A glutamate on one strand of complement factor H (from Archelosauria) stood out in the binding site, where it was held between an arginine and a lysine of the starting antibody Fv. Two more glutamates lay in the adjoining loop, and leucine, isoleucine, valine and histidine side chains made up much of the remaining site. All structures and binding outcomes described here were predicted by computer, and none was measured.

Target sequence: MIGSRKIECIDGEWTSSPSCIEEEKTCGLPPLITKGSAVNIVHHQYVHGDIVEYECEENYVMTGPKTVNCLSGEWTSLPSCAGKLFR

Starting Fv: VH: QVQLQQSGPELVRPGVSVKISCKGSGYFSTNLRIHWVKQSHAESLEWIGVIKPSNGETNYNQKFKDKATMTVDISSSTAYLELARLTSEDSAIYYCARSEGADHYMDYWGQGTLVTVSS VL: DIVMTQTPKFLLVSAGDKVTITCKASQSISVYVTWYQQKPGQSPKLLIYYASNRHTGVPDRFTGSGYGTDFTFTISTVQAEDLAVYFCQQGLLYPRTFGGGTKVEIK

Predicted complex (target, then binder):
Amino acid sequence: MIGSRKIECIDGEWTSSPSCIEEEKTCGLPPLITKGSAVNIVHHQYVHGDIVEYECEENYVMTGPKTVNCLSGEWTSLPSCAGKLFR
Amino acid sequence: QVQLQQSGPELVRPGVSVKISCKGSGYFSTNLRIHWVKQSHAESLEWIGVIKPSNGETNYNQKFKDKATMTVDISSSTAYLELARLTSEDSAIYYCARSEGADHYMDYWGQGTLVTVSS
Amino acid sequence: DIVMTQTPKFLLVSAGDKVTITCKASQSISVYVTWYQQKPGQSPKLLIYYASNRHTGVPDRFTGSGYGTDFTFTISTVQAEDLAVYFCQQGLLYPRTFGGGTKVEIK
């Protein structure tokens, strides 16, 4: 565990101990990005600790992380796909 | 874009195997995927599976896992579908199709390969 | 497996008519529906992906809409060359599955 921060339980008892039961937040489906998307989607919705991988469409180059995580109901930074439109 | 050329029609007896090919017009790119689709009737399409040629990763429709084997020969830019222990229910047109980036849809299709299983 | 229920199975229309085809998914597939056209003797051709995006070169008379479970494909003014079987496909989860198809004929 990185850092000892108390987390608020959304519909459970507030506690600072590892025995706190927190309702797991979902990220839903990985977002579509311009000229790219998540590959190998296997869940209708994703939860904390889940990982997805992104790929760009033909003739687009990825900038940023290929792998994206669901952390506490939010996806980490998504990649972007930049075009090789001329050249 | 890669064009897909499939092998010609097959007329085979029950119980044997057939291997059909799908040749690309150029090298398969790193994120390209090849799908296989069965068409038994004009209004009946079934997805068999997908293979990523660059790393050999596959996803099969469970219905076909004991019937179909997808392979690729990267050096010849050719994907293959092998159908085992054929029965009359395997008579259909088989398409290869491509996707790039993700495999949510198939943007270009081969011309199809007719497989006829007759006794 | 996600079942795609496509209606109607058959349409006989006049040139210039509006054609509407519906697909219902057995569970939510977000925007991950694709529409294909298959003319007689040809392989399927991509028309619409991610519910509403036209593929390159597809005329603007072809449109798609929907989200979740209910999807609609429309040909605003059908032309004689639009005689085909049309299929929806869900692309969210494996296995990919198709609707039963809609045969469109022009009288």

The antibody's heavy and light chains are marked HC and LC, and residues are numbered sequentially along each chain. In the starting model, HC R33 and HC K52 formed salt bridges with that central glutamate, target E55, while HC R98 paired with target E58. The light chain covered the less polar surface, with LC Y32 and LC Y50 against target L32, and LC L92 and LC L93 around target I41. Each step mutated the best design so far, called the parent sequence, and was compared with it.

In step 1, the binder bearing HC N31R and LC Y32L was predicted to stick to the target far less well than the parent sequence. HC N31, in CDR-H1, had rested against target E55, and the ring of LC Y32, in CDR-L1, against target L32. The variant could not be placed reliably, so its contacts were unknown. An arginine might seem to suit the acidic patch, but it may have crowded the two basic residues already there, or the loss of the aromatic ring may have been responsible.

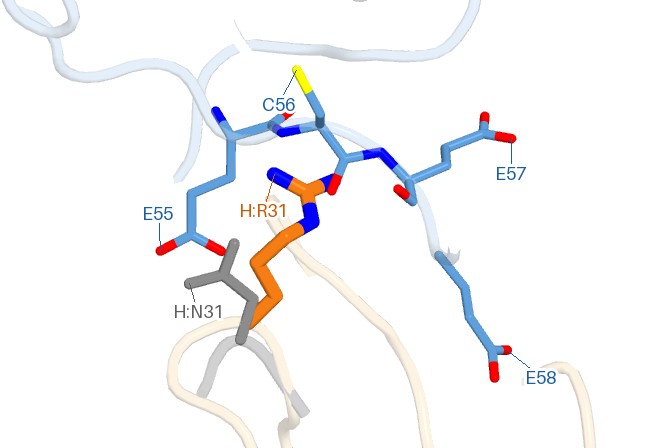
HC N31R, with the variant laid onto the parent's pose, showing the old side chain in gray, the new one in orange and target E55, C56, E57 and E58 in blue. Each close-up shows one of several predicted models, with close polar atoms joined by dashes; the text follows the consensus of the predictions, so the two can differ.

In step 2, the variant with HC G101T and LC L93Y performed worse against the target than the parent sequence in the predictions. HC G101, in CDR-H3, had only grazed target V39, E55, C56 and E57, while LC L93, in CDR-L3, had lain against target I41, V42 and H43. No dependable arrangement emerged for the new complex. Each mutation added bulk and a hydroxyl group close to the target, and this step could not separate their effects.

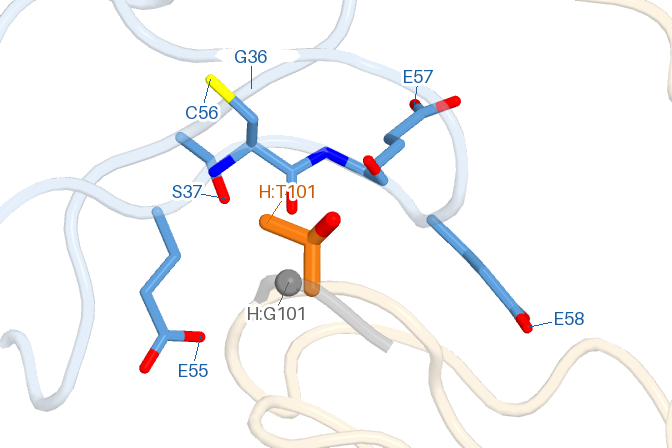
HC G101T beside target G36, S37 and E55 to E58.

In simulations of the complex, the step 3 variant, HC Y105K with LC L92N, was predicted to bind far less favorably than the parent sequence. HC Y105, in CDR-H3, had been in marginal contact with target E57, and LC L92 had nestled against target L29 and I41. The new binding mode was uncertain. A polar amide would plausibly be a poor partner for those two aliphatic side chains, and any attraction between the lysine and target E57 did not rescue the pair.

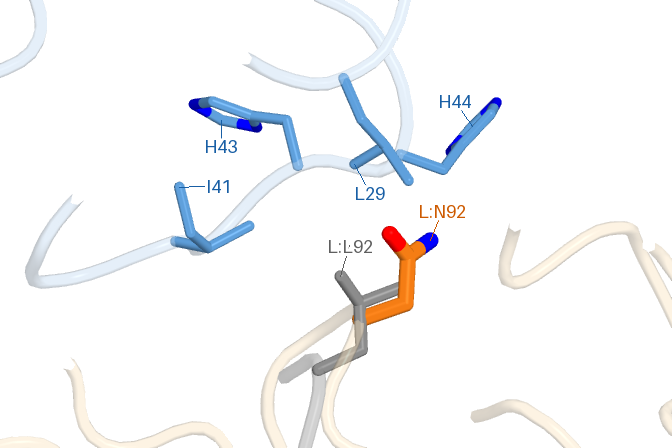
LC L92N with target L29, I41, H43 and H44.

In step 4, HC G101D and LC Y50D left the predicted hold on the target far looser than that of the parent sequence. LC Y50, in CDR-L2, had both covered target L32 and hydrogen bonded to target S37, and HC G101 had sat near target E55 and E57. Although the model gave no reliable geometry, charge repulsion at the acidic patch and the loss of aromatic packing were both reasonable explanations.

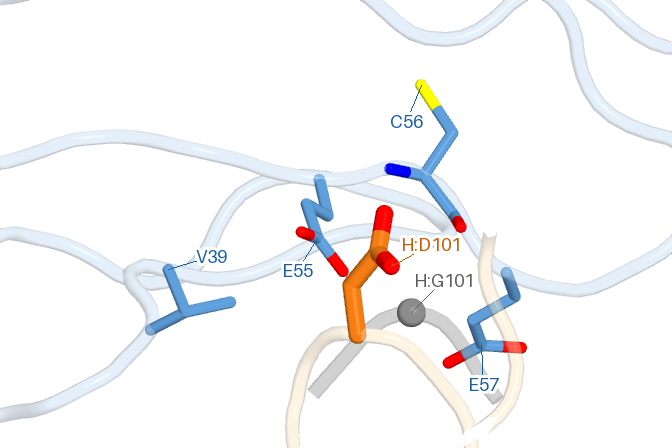
HC G101D, with the variant laid onto the parent's pose, near target V39, E55, C56 and E57.

The binder bearing HC G101W and LC L93G, in step 5, was computed to adhere far more weakly than the parent sequence. These mutations put the largest side chain where a glycine had skimmed the target, and removed the leucine that had met target I41, V42 and H43. The complex was too uncertain to show whether crowding at the first site or lost packing at the second mattered more.

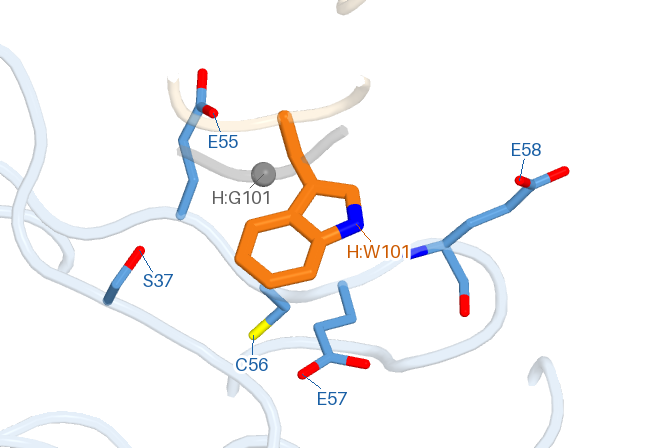
HC G101W with target S37 and E55 to E58.

In step 6, the combination of LC Y32D and LC L93Y was predicted to perform far worse than the parent sequence, which was still the starting design. Again, the new contacts could not be assigned. The drop was larger than when LC L93Y had been paired with HC G101T, suggesting that a carboxylate was a poor substitute for the ring against target L32, although neither mutation was tested alone.

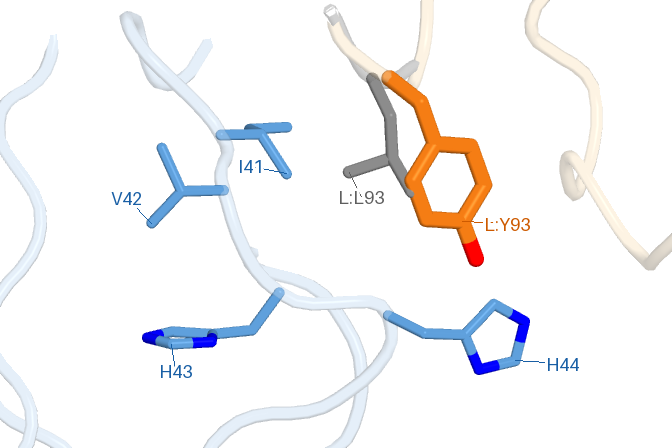
LC L93Y, with the variant laid onto the parent's pose, beside target I41, V42, H43 and H44.

With HC E100T and LC S28A, the step 7 variant was predicted to bind more favorably than the parent sequence. HC E100, in CDR-H3, had pressed its negative charge close to target E58. The neutral threonine lay against target E57 and E58 and hydrogen bonded to the backbone of the latter. HC Y105 also gained a hydrogen bond to target E57, while HC E57 lost one to target N40. In CDR-L1, LC A28 only brushed target H44, as the serine had. Relief of charge repulsion was therefore the likeliest explanation, though the two mutations were not separated. Both were carried forward.

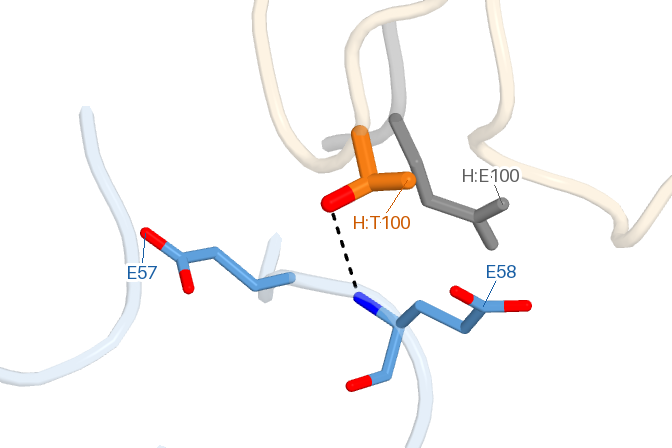
HC E100T next to target E57 and E58.

In step 8, LC L93F made the modelled hold on the target tighter than that of the new parent sequence. In that parent, the leucine had contacted target I41, V42 and H44; the phenylalanine kept these partners and also reached target H43. A broad, nonpolar ring appeared to cover this stretch of aliphatic and histidine side chains more fully. The earlier tyrosine variants may have suffered from the extra hydroxyl or from their accompanying mutations. LC L93F was retained.

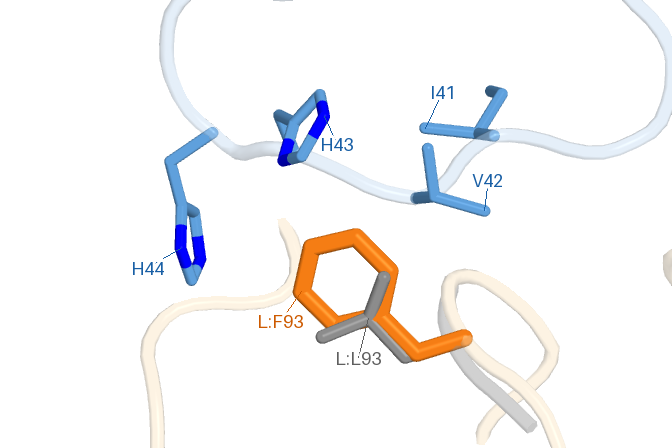
LC L93F with target I41, V42, H43 and H44.

In step 9, the binder bearing HC G101T alone was predicted to stick far less well than the parent sequence. Where glycine had made only glancing contact, threonine pressed against target V39 and E55 and formed hydrogen bonds to the latter. HC A102 gained a backbone hydrogen bond to target E55, and LC Q27 a hydrogen bond to target H44. However, HC R33 and HC K52 both lost their salt bridges to target E55, HC N31 lost a hydrogen bond to the backbone of target C56, and HC D107 came near the like charge of target E58. The added side chain appeared to displace the central glutamate's charged partners, a cost that the new contacts did not repay.

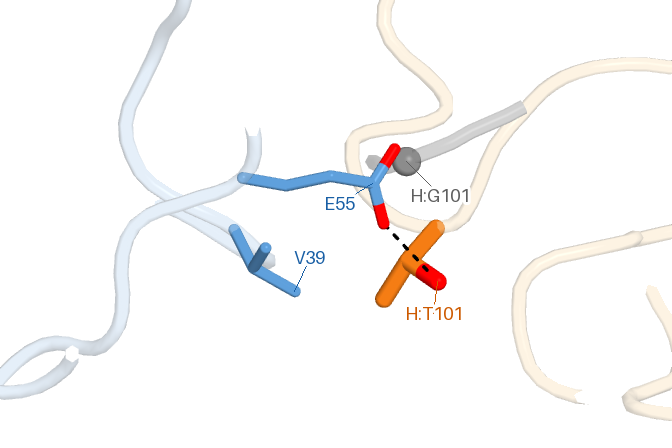
HC G101T, with the old binder laid onto the new pose, beside target V39 and E55.

The step 10 variant, HC R33L with HC Y105M, performed far worse in the calculations than the parent sequence. HC R33, in CDR-H1, had supplied a salt bridge to target E55, and HC Y105 a hydrogen bond to target E57. No trustworthy structure was obtained, but neither nonpolar replacement could have reproduced those interactions. The result was consistent with the acidic patch needing charged or polar partners at these positions.

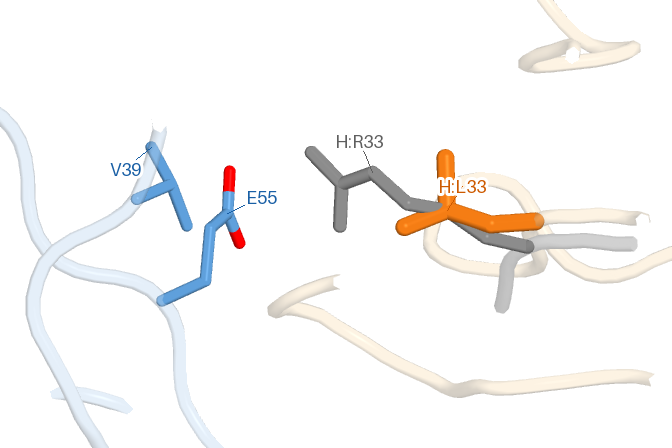
HC R33L with target V39 and E55.

In the step 11 simulations, the variant carrying HC S29K and LC F93M was computed to bind far less favorably than the parent sequence. HC S29, in CDR-H1, had scarcely reached target E58, whereas the lysine formed a salt bridge with it and a hydrogen bond to target N59. The methionine kept contact with target V42 and H44 but gave up I41 and H43. LC Y32 picked up contact with target I41, and LC Q27 with target H44. The loss of the aromatic ring probably outweighed these gains, although a cost from the lysine could not be excluded.

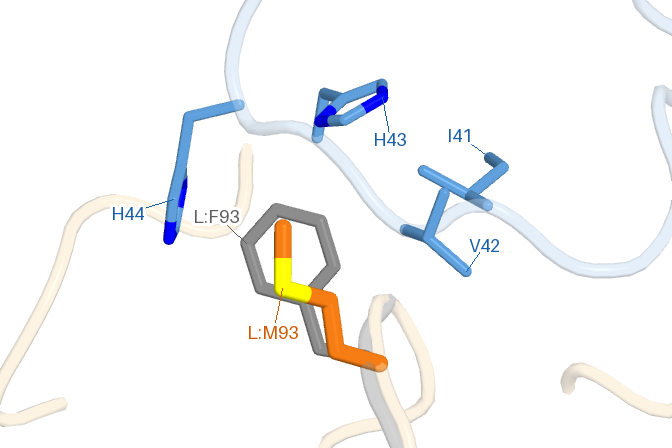
LC F93M alongside target I41, V42, H43 and H44.

In step 12, LC Y32W and LC F93L left the computed hold far looser than that of the parent sequence. The variant had no well-defined placement on the target. Restoring leucine reversed the favorable mutation of step 8 along target I41 to H44, which presumably explained part of the decline. The larger tryptophan may also have fitted poorly where tyrosine had met target L32.

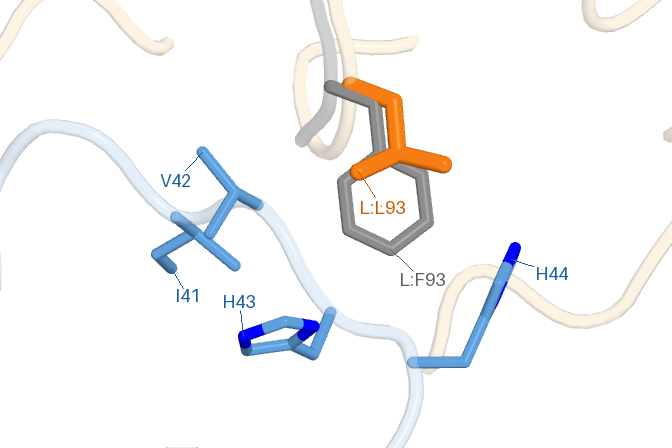
LC F93L alongside target I41, V42, H43 and H44.

The binder bearing HC S29F and HC D103G, in step 13, was predicted to stick to the target better than the parent sequence. Direct contacts did not explain this: the phenylalanine lost the serine's faint contact with target E58, and HC position 103, in CDR-H3, had no persistent contact before or after. Elsewhere, HC L32 settled against target E58 in place of HC T100, LC Q27 met target H44, and the acidic HC D107 approached target E58. Hydrogen bonds from HC N31 to the target C56 backbone and from LC Y50 to target S37 disappeared. Altered loop shape or reduced negative charge may have helped. Both mutations were kept.

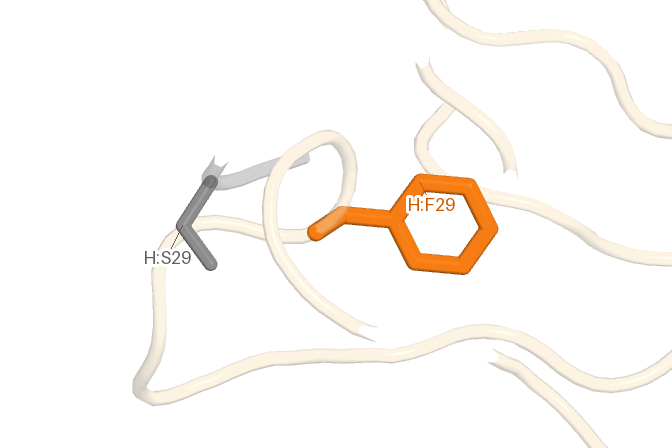
HC S29F, with the old binder laid onto the new pose and no target residue close enough to be drawn.

In step 14, the variant with HC L32S and HC T100W performed worse in the model than the parent sequence. The serine, in CDR-H1, lost the leucine's contact with target E58. The tryptophan lay across target E57 and E58 but lacked the threonine's hydrogen bond to the target backbone. Either loss could have contributed, and recovery of the bond between LC Y50 and target S37 did not compensate.

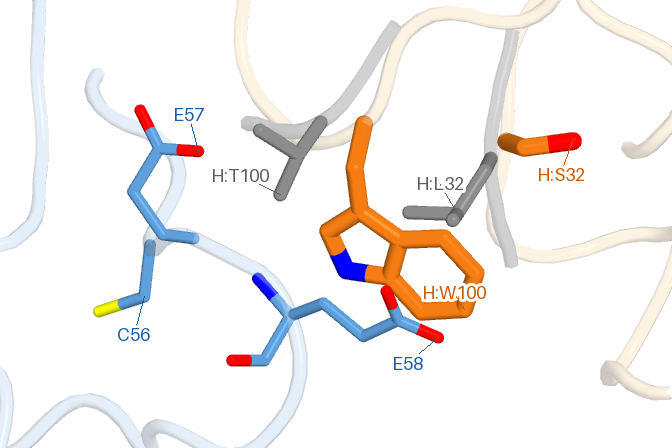
HC T100W and HC L32S with target C56, E57 and E58.

In step 15, the HC A102M variant was predicted to bind far less favorably than the parent sequence. The alanine, in CDR-H3, had rested on target V39, and the methionine extended this contact to target G36, S37 and E57. At the same time, HC T100 lost its hydrogen bond to the target E58 backbone, and HC H104 no longer lay against target I41. The longer side chain seemed to gain its contacts by shifting the rest of the loop.

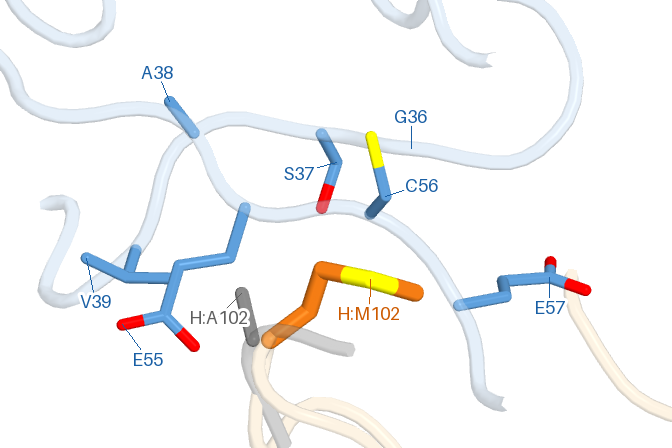
HC A102M among target G36 to V39 and E55 to E57.

The best design overall was the one from step 13, which carried HC S29F, HC E100T, HC D103G, LC S28A and LC L93F. It was predicted to bind far better than the starting Fv, and its interface was modelled with confidence.

Final Fv: VH: QVQLQQSGPELVRPGVSVKISCKGSGYFFTNLRIHWVKQSHAESLEWIGVIKPSNGETNYNQKFKDKATMTVDISSSTAYLELARLTSEDSAIYYCARSTGAGHYMDYWGQGTLVTVSS VL: DIVMTQTPKFLLVSAGDKVTITCKASQAISVYVTWYQQKPGQSPKLLIYYASNRHTGVPDRFTGSGYGTDFTFTISTVQAEDLAVYFCQQGLFYPRTFGGGTKVEIK

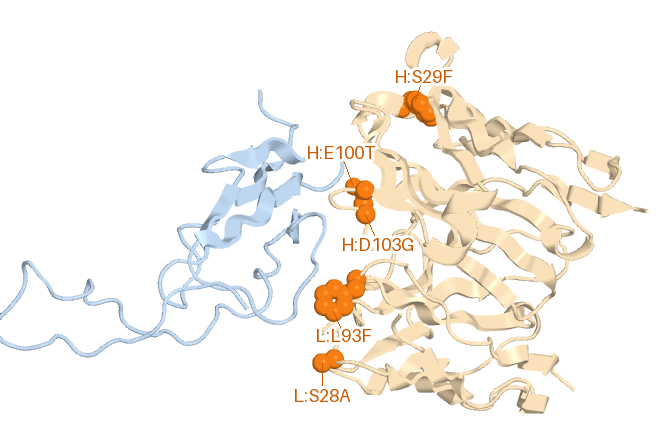
The whole final complex, with the target in pale blue, the binder in pale orange and the side chains that differ from the start as orange spheres.

At the target's acidic patch, the predictions favored basic and hydrogen-bonding partners: HC R33 and HC K52 for target E55, HC R98 for target E58, and HC Y105 for target E57. Beside these, they favored a small, neutral hydrogen-bonding residue at HC 100 and leucine at HC 32. The closest-fitting part of CDR-H3 did best when kept small, with glycine at HC 101 and alanine at HC 102, while HC H104 engaged target S37, A38 and I41. On the less polar surface, the preferred design kept LC Y32 and LC Y50 against target L32, LC L92 against target L29 and I41, and LC Y94 bonded to target N40. Phenylalanine at LC 93, spanning target I41 to H44, was the only gain traced to a single mutation.

The predictions most clearly disfavored larger side chains at HC 101 and HC 102, which added local contacts while breaking established ones. On the weaker evidence of paired mutations, they also argued against placing acidic residues near the target's glutamates, replacing those glutamates' polar partners with nonpolar ones, and exchanging the light chain's aromatic and aliphatic contacts for small or polar side chains.